# Side-chain replacements in a minibinder for a yeast BolA-like protein

A tryptophan in the last helix of the BolA-like protein from Saccharomycetales marked the binding site, which also took in the neighbouring β-strands and the C-terminal tail. The binder was a helical miniprotein of 65 residues. Every structure and binding outcome described here was computed, and none was measured.

Target sequence: MNSTLITPDHLKARLAEAMPELYTAIVTDTSGGCGQSFTLVVVSNAFVGLNRIQRSRLVNQALSAEIAEIHAFSCKCFSEDEWAKQVV

Starting binder sequence: SEERDIIIFILVLIDDEELPDEQILRAIRNHLREYERAGNRRMVRILRRMIRFVERRHRRRRAAQ

Predicted structure:
């Protein structure tokens, strides 16, 4: 049984290692702290020119070991320009 | 800024049609606790307003079932 708790900081560290040009990643545990469900925003210019499926594939490849242990995983991928255009 | 990024992140979660409102509320409350510990009263006020919005939407959605 895997006793290693997957945390937002763990996922951010994995993304920083695996995603070139990572601007920022925001990771939140949406399972009440149990490490079973996460929602992410990933911002990287590695996504420029890629469609939604290609972007998801990059993130899934970077986090493949972790995704295998998580019940639910949701990720939104933005280039830096797309992220800067989000309205507050 | 980090504050702006968190606000946008939560707005992105709110607009995600596949995320249950309960999960969105848990995410906002996690960030709220961090800003409460830091004494950041502006972000606490903003995040509490976002919680109230999602709670009201959740009640409306349950009433429509």

In the starting model, the binder's first helix lay against the target's Trp83, strands and tail, while its second helix met target residues Thr28 to Thr30. Each variant was made from, and compared with, the best design so far, called the reference.

## D5L/Q23M

D5L/Q23M was predicted to be damaging, and the starting design remained the reference. Binder Asp5, in helix 1, had packed against target Trp83 and hydrogen-bonded to it, while Gln23 in helix 2 had only grazed target Thr30. Leucine's side chain cannot form that bond, which may have mattered, but the variant could not be placed reliably on the target.

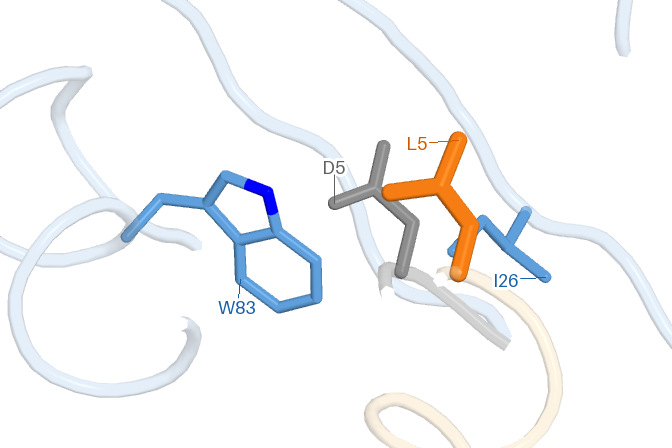
D5L beside target Ile26 and Trp83, with the old side chain in gray, the new one in orange and target residues in blue. Only one of the repeated predictions is pictured each time, with dashes for its possible hydrogen bonds; the description keeps to bonds found in a majority of the models.

## I7V/N30H

By the score, I7V/N30H was about level with the reference, and it was not kept. Binder position 7, in helix 1, brushed target Val88 with either side chain. In helix 2, Asn30's hydrogen bond to the backbone of target Asp29 gave way to histidine packing on target Thr28, possibly an even trade.

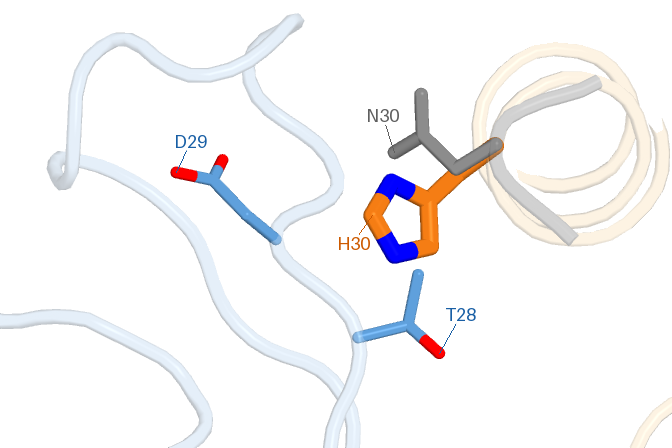
N30H with target Thr28 and Asp29.

## I7A/Q23T

The model rated I7A/Q23T more likely to bind, and it became the reference. Two glancing contacts became closer packing: binder Ala7 on target Val88, and binder Thr23 on target Thr30. Binder Arg4 lost its packing on Val88. The shorter side chains may have let both helices settle against the target's loops, though their contributions could not be separated.

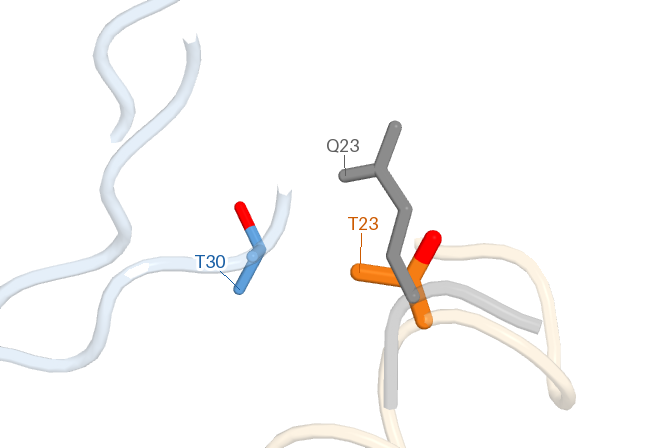
Q23T next to target Thr30.

## R4P/F9L/R26Y

R4P/F9L/R26Y was far inferior by the score and gave no dependable complex. Binder Phe9 had reached from helix 1 to the target's Ile26, Thr28, Leu40 and Val41. Both arginines had hydrogen-bonded to the target's backbone, Arg4 at Ala84 and Gln86, and Arg26 at Thr30. Leucine offers less surface than phenylalanine, proline cannot donate a hydrogen bond, and tyrosine lacks arginine's flexible reach, so any of the three could have contributed.

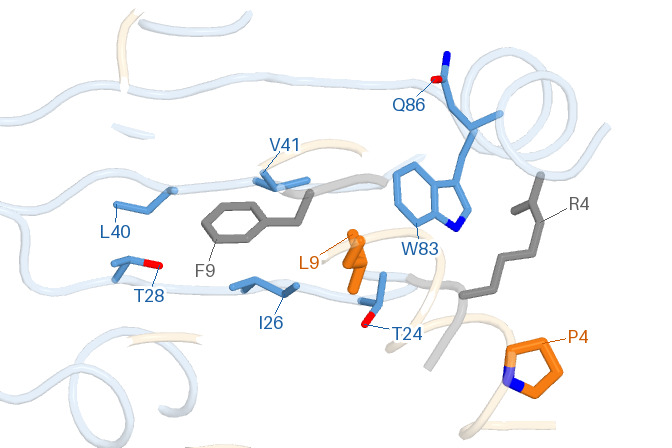
F9L and R4P among target Ile26, Thr28, Leu40, Val41, Trp83 and Gln86.

## F9V/D16Q

With F9V/D16Q, the binder was much less likely to bind, by the model, and its placement was uncertain. Valine was probably too short to cover the strand surface beneath binder Phe9, and it favors helices less. Asp16, in the binder's connecting loop, had formed a salt bridge with target Lys76 that neutral glutamine could not reproduce.

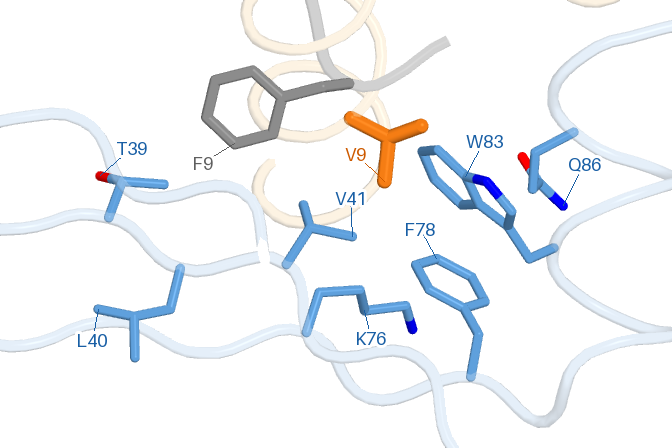
F9V with target residues including Thr39, Leu40, Val41 and Phe78.

## F9R/D16N

F9R/D16N was predicted to be severely damaging. No trustworthy arrangement emerged, so the explanation rested on the old contacts. Arginine at binder position 9 would have brought a charge onto the largely nonpolar patch around target Ile26 and Val41. Asparagine kept the size of binder Asp16 but removed the charge that had paired with target Lys76.

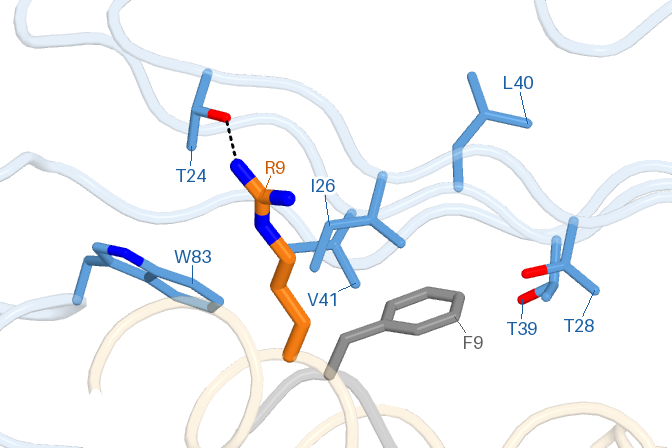
F9R amid target Ile26, Thr28, Thr39, Leu40 and Val41.

## V12W/L19A

The score put V12W/L19A far below the reference. Binder Val12, in helix 1, had rested against target Lys76, and Leu19 in the binder's loop had lightly touched target Thr39. Tryptophan may have been too bulky for the space, while alanine may have left the loop less supported. Without a reliable complex, neither idea could be checked.

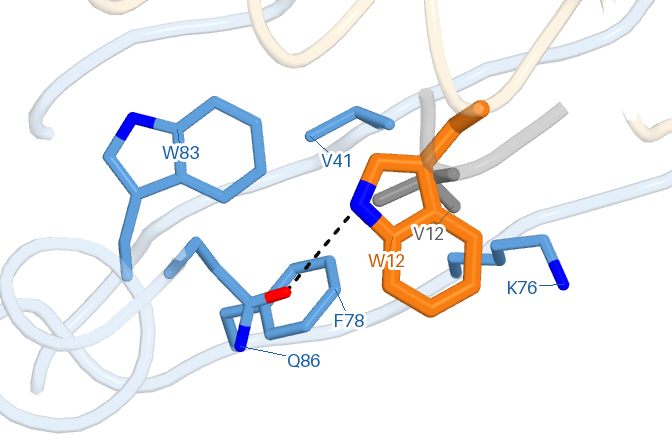
V12W near target Val41, Lys76, Phe78, Trp83 and Gln86.

## D5E/V12I/A27I

D5E/V12I/A27I made binding much less likely in the model, which found no convincing fit. Each replacement enlarged a binder side chain that was already in contact: Asp5 with target Trp83, Val12 with target Lys76, and Ala27, in helix 2, with target Thr28. Crowding was a plausible cause, since even a conservative replacement needs room for its extra atoms.

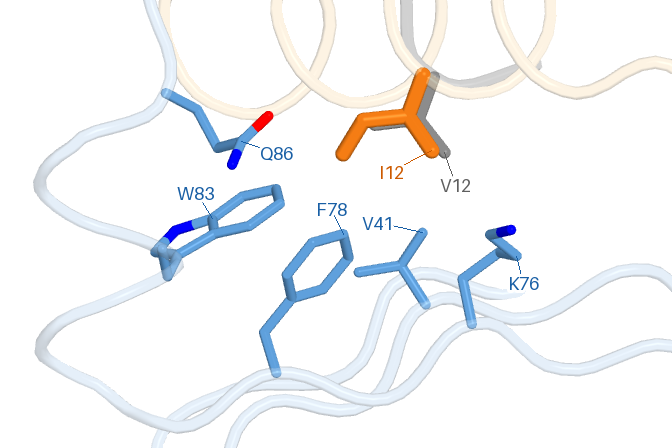
V12I with target Val41, Lys76, Phe78, Trp83 and Gln86.

## D5E/V12I/T23R

For D5E/V12I/T23R, the predicted effect was strongly damaging, and the binding geometry was unresolved. Binder Ala27 was intact this time, but Thr23, which had packed on target Thr30, became a long, charged arginine. The similar result cast suspicion on the shared D5E/V12I pair, although the third replacement could have done harm in each variant.

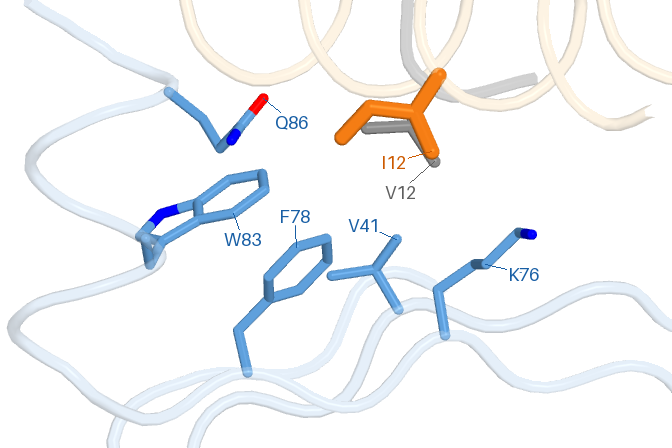
V12I and the surrounding target residues, including Val41, Lys76 and Phe78.

## D5H/L13T/H31F

D5H/L13T/H31F was far superior by the score and became the reference. Binder His5 packed on both Tyr23 and Trp83 of the target, where aspartate had engaged only the tryptophan, although the hydrogen bond was lost. In helix 2, Phe31 packed on target Thr28 in place of histidine's hydrogen bond, and binder Asn30 picked up a bond to that threonine.

Other contacts loosened. Binder Thr13, in helix 1, only skimmed target Thr39, on which leucine had packed, and binder Ala7 and Ala27 stopped packing on target Val88 and Thr28, respectively. The new ring contacts plausibly outweighed these losses, but no single replacement could be credited.

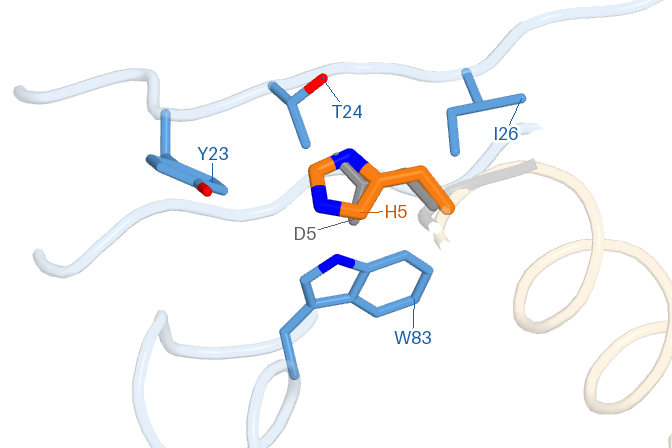
D5H beside target Tyr23, Thr24, Ile26 and Trp83.

## L19Y/R26T/A27N

By the model, L19Y/R26T/A27N was much less likely to bind, and no credible complex was obtained. Binder Arg26 had lain against target Thr30 and bonded to its backbone, which threonine was probably too short to reach. Binder Leu19 had only brushed target Thr39 and Ser74, as binder Ala27 had target Thr28 and Thr30. Those faint contacts said little about the other two replacements.

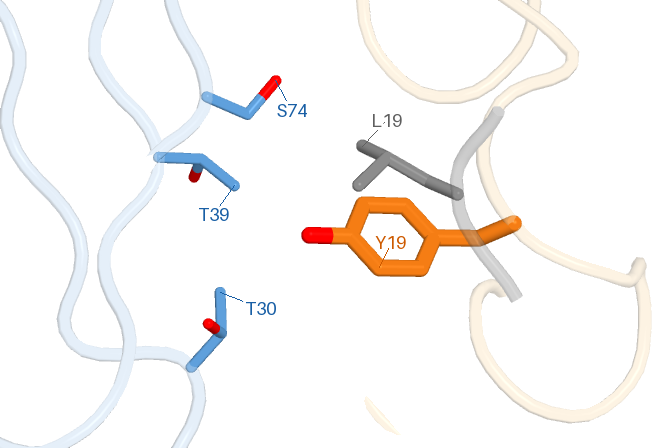
L19Y with target Thr30, Thr39 and Ser74.

## H5N/I8L/F31K

H5N/I8L/F31K was predicted to be highly damaging. Binder Asn5 hydrogen-bonded to target Trp83 but lacked histidine's packing on that residue and on target Tyr23. Binder Lys31 merely grazed target Ile26, Val27 and Thr28, and binder Asn30 lost its bond to Thr28, although binder Ala27 regained packing there. Leu8 in helix 1 kept isoleucine's contacts with target Trp83, Gln86 and Val88. Removal of the two rings was therefore the likeliest explanation, and the new hydrogen bond apparently did not make up for it.

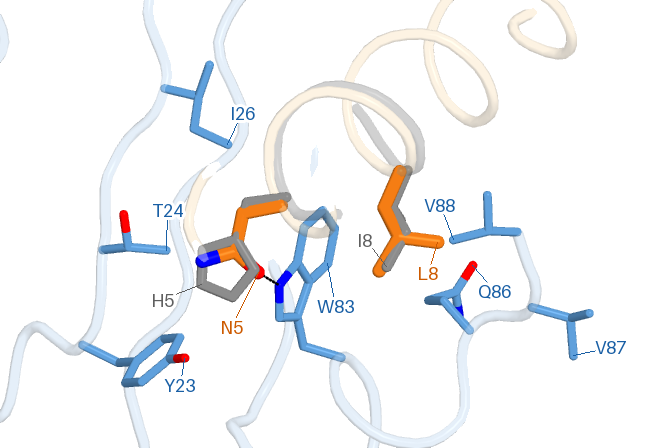
I8L and H5N near target Tyr23, Trp83, Gln86 and Val88.

## L19Q/F31W

L19Q/F31W scored as greatly inferior, with no well-defined position on the target. Binder Phe31 had packed on target Thr28, and the larger tryptophan may not have fitted against that strand. Glutamine at binder position 19 replaced a leucine with only marginal target contacts, but its polarity could have unsettled the binder's own loop.

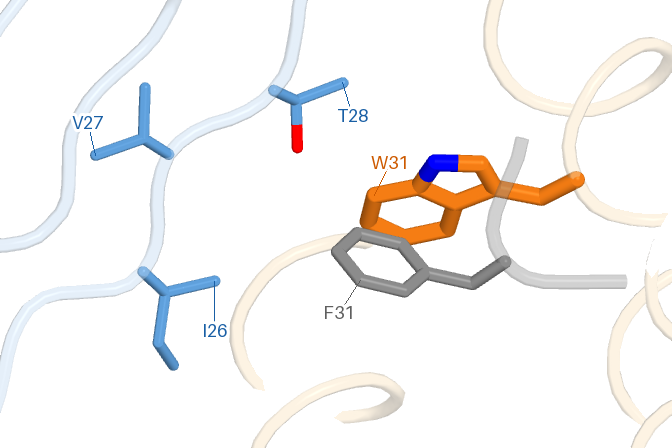
F31W alongside target Ile26, Val27 and Thr28.

## I10A/L11K

I10A/L11K was predicted to be advantageous and was carried forward as the reference. Binder position 10, in helix 1, had no persistent target contact before or after. Its neighbour shifted along the target's tail, from leucine on Val88 to lysine on Val87; lysine can pack with its hydrocarbon stem while leaving its charge in water.

Binder Ala7 regained target Val88, and binder Phe31 reached target Ile26. Meanwhile, binder Ile8 lost target Val88, binder Phe9 lost target Leu40, and the salt bridge from binder Asp16 to target Lys76 disappeared. This mixed exchange did not clearly explain the gain.

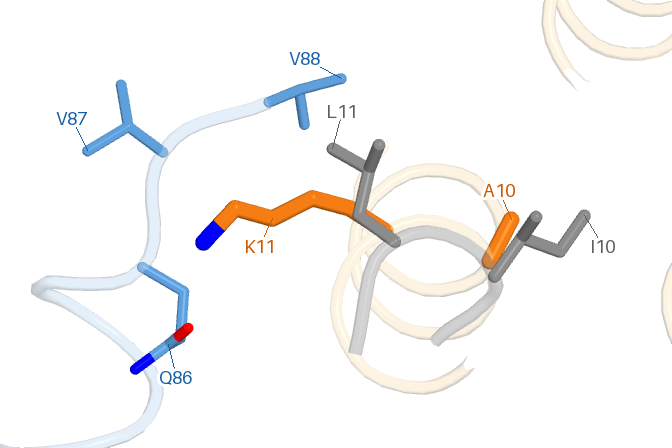
L11K and I10A with target Gln86, Val87 and Val88.

## H5S/L19Y/R26H

The model judged H5S/L19Y/R26H far less likely to bind. In the reference, binder His5 packed on target Tyr23, Thr24 and Trp83 and hydrogen-bonded to the tryptophan, whereas serine made only faint contact with target Ile26 and Trp83. Binder His26 still packed on target Thr30 but lacked arginine's backbone bond. These losses seemed to outweigh the new packing of binder Tyr19 on target Thr39 and Ser74 and the restored salt bridge between binder Asp16 and target Lys76.

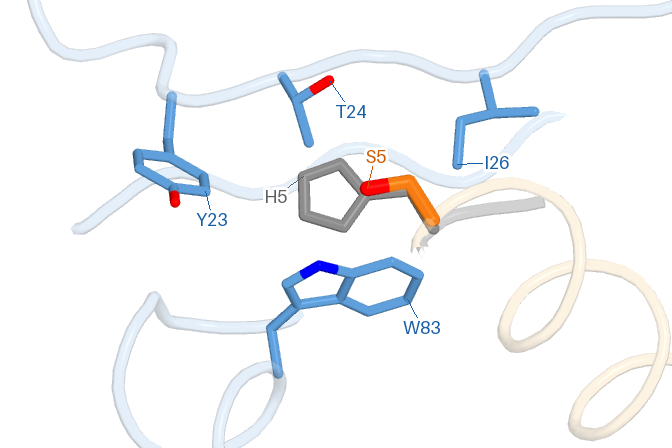
H5S near target Tyr23, Thr24, Ile26 and Trp83.

## I6V/F9P/A27I

I6V/F9P/A27I was far inferior by the score and could not be positioned with confidence. In helix 1, Ile6 had packed on target Ile26, and Phe9 on target Ile26, Thr28, Thr39 and Val41. Proline removed that ring and probably distorted the helix, while valine shortened the neighbouring contact. Isoleucine at binder position 27 may also have crowded target Thr28.

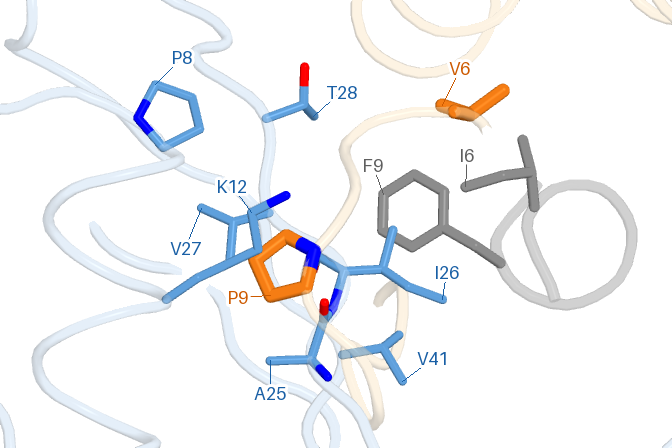
F9P and I6V, with the variant laid onto the earlier design's pose, near target Ala25, Ile26, Val27, Thr28 and Val41.

## The resulting design and the target's preferences

The best design was the I10A/L11K variant, carrying D5H/I7A/I10A/L11K/L13T/Q23T/H31F in all. It was far superior to the start by the score, and its interface was predicted with confidence.

Final binder sequence: SEERHIAIFAKVTIDDEELPDETILRAIRNFLREYERAGNRRMVRILRRMIRFVERRHRRRRAAQ

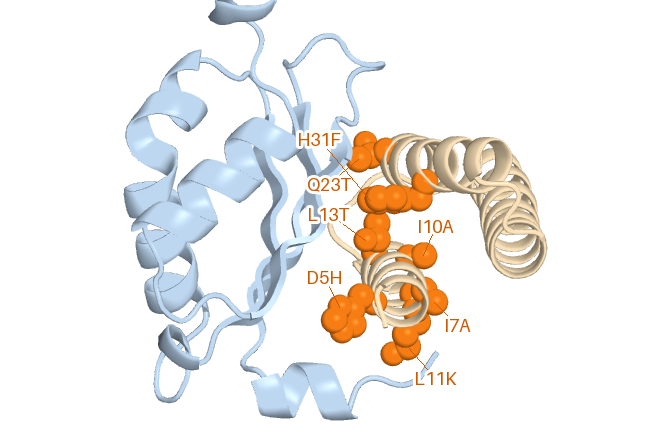
The whole final complex, with the target in pale blue, the binder in pale orange and side chains that differ from the start as orange spheres.

Because replacements always came in groups, the preferences at individual positions remained inferences. The predictions favored three rings on the binder: histidine at position 5 against target Tyr23 and Trp83, phenylalanine at 9 across the strands near target Ile26 and Val41, and phenylalanine at 31 on target Ile26 and Thr28. They also favored keeping hydrogen-bonding side chains along target Thr28 to Thr30, supplied by binder Arg26 and Asn30, although histidine at 30 was tolerated in the starting design.

Around these, the favored binder had nonpolar Ile6, Ile8 and Val12 against the target's strands and last helix, small residues at 7, 23 and 27, and Lys11 beside the target's tail. Its acidic loop placed Asp16 against target Lys76 and paired Glu18 with target Arg52, though a salt bridge to Lys76 appeared dispensable. The predictions disfavored variants that replaced binder Phe9 or Arg26, enlarged Val12 or Ala27, changed Leu19, exchanged His5 for a small polar residue, or put lysine or tryptophan at position 31.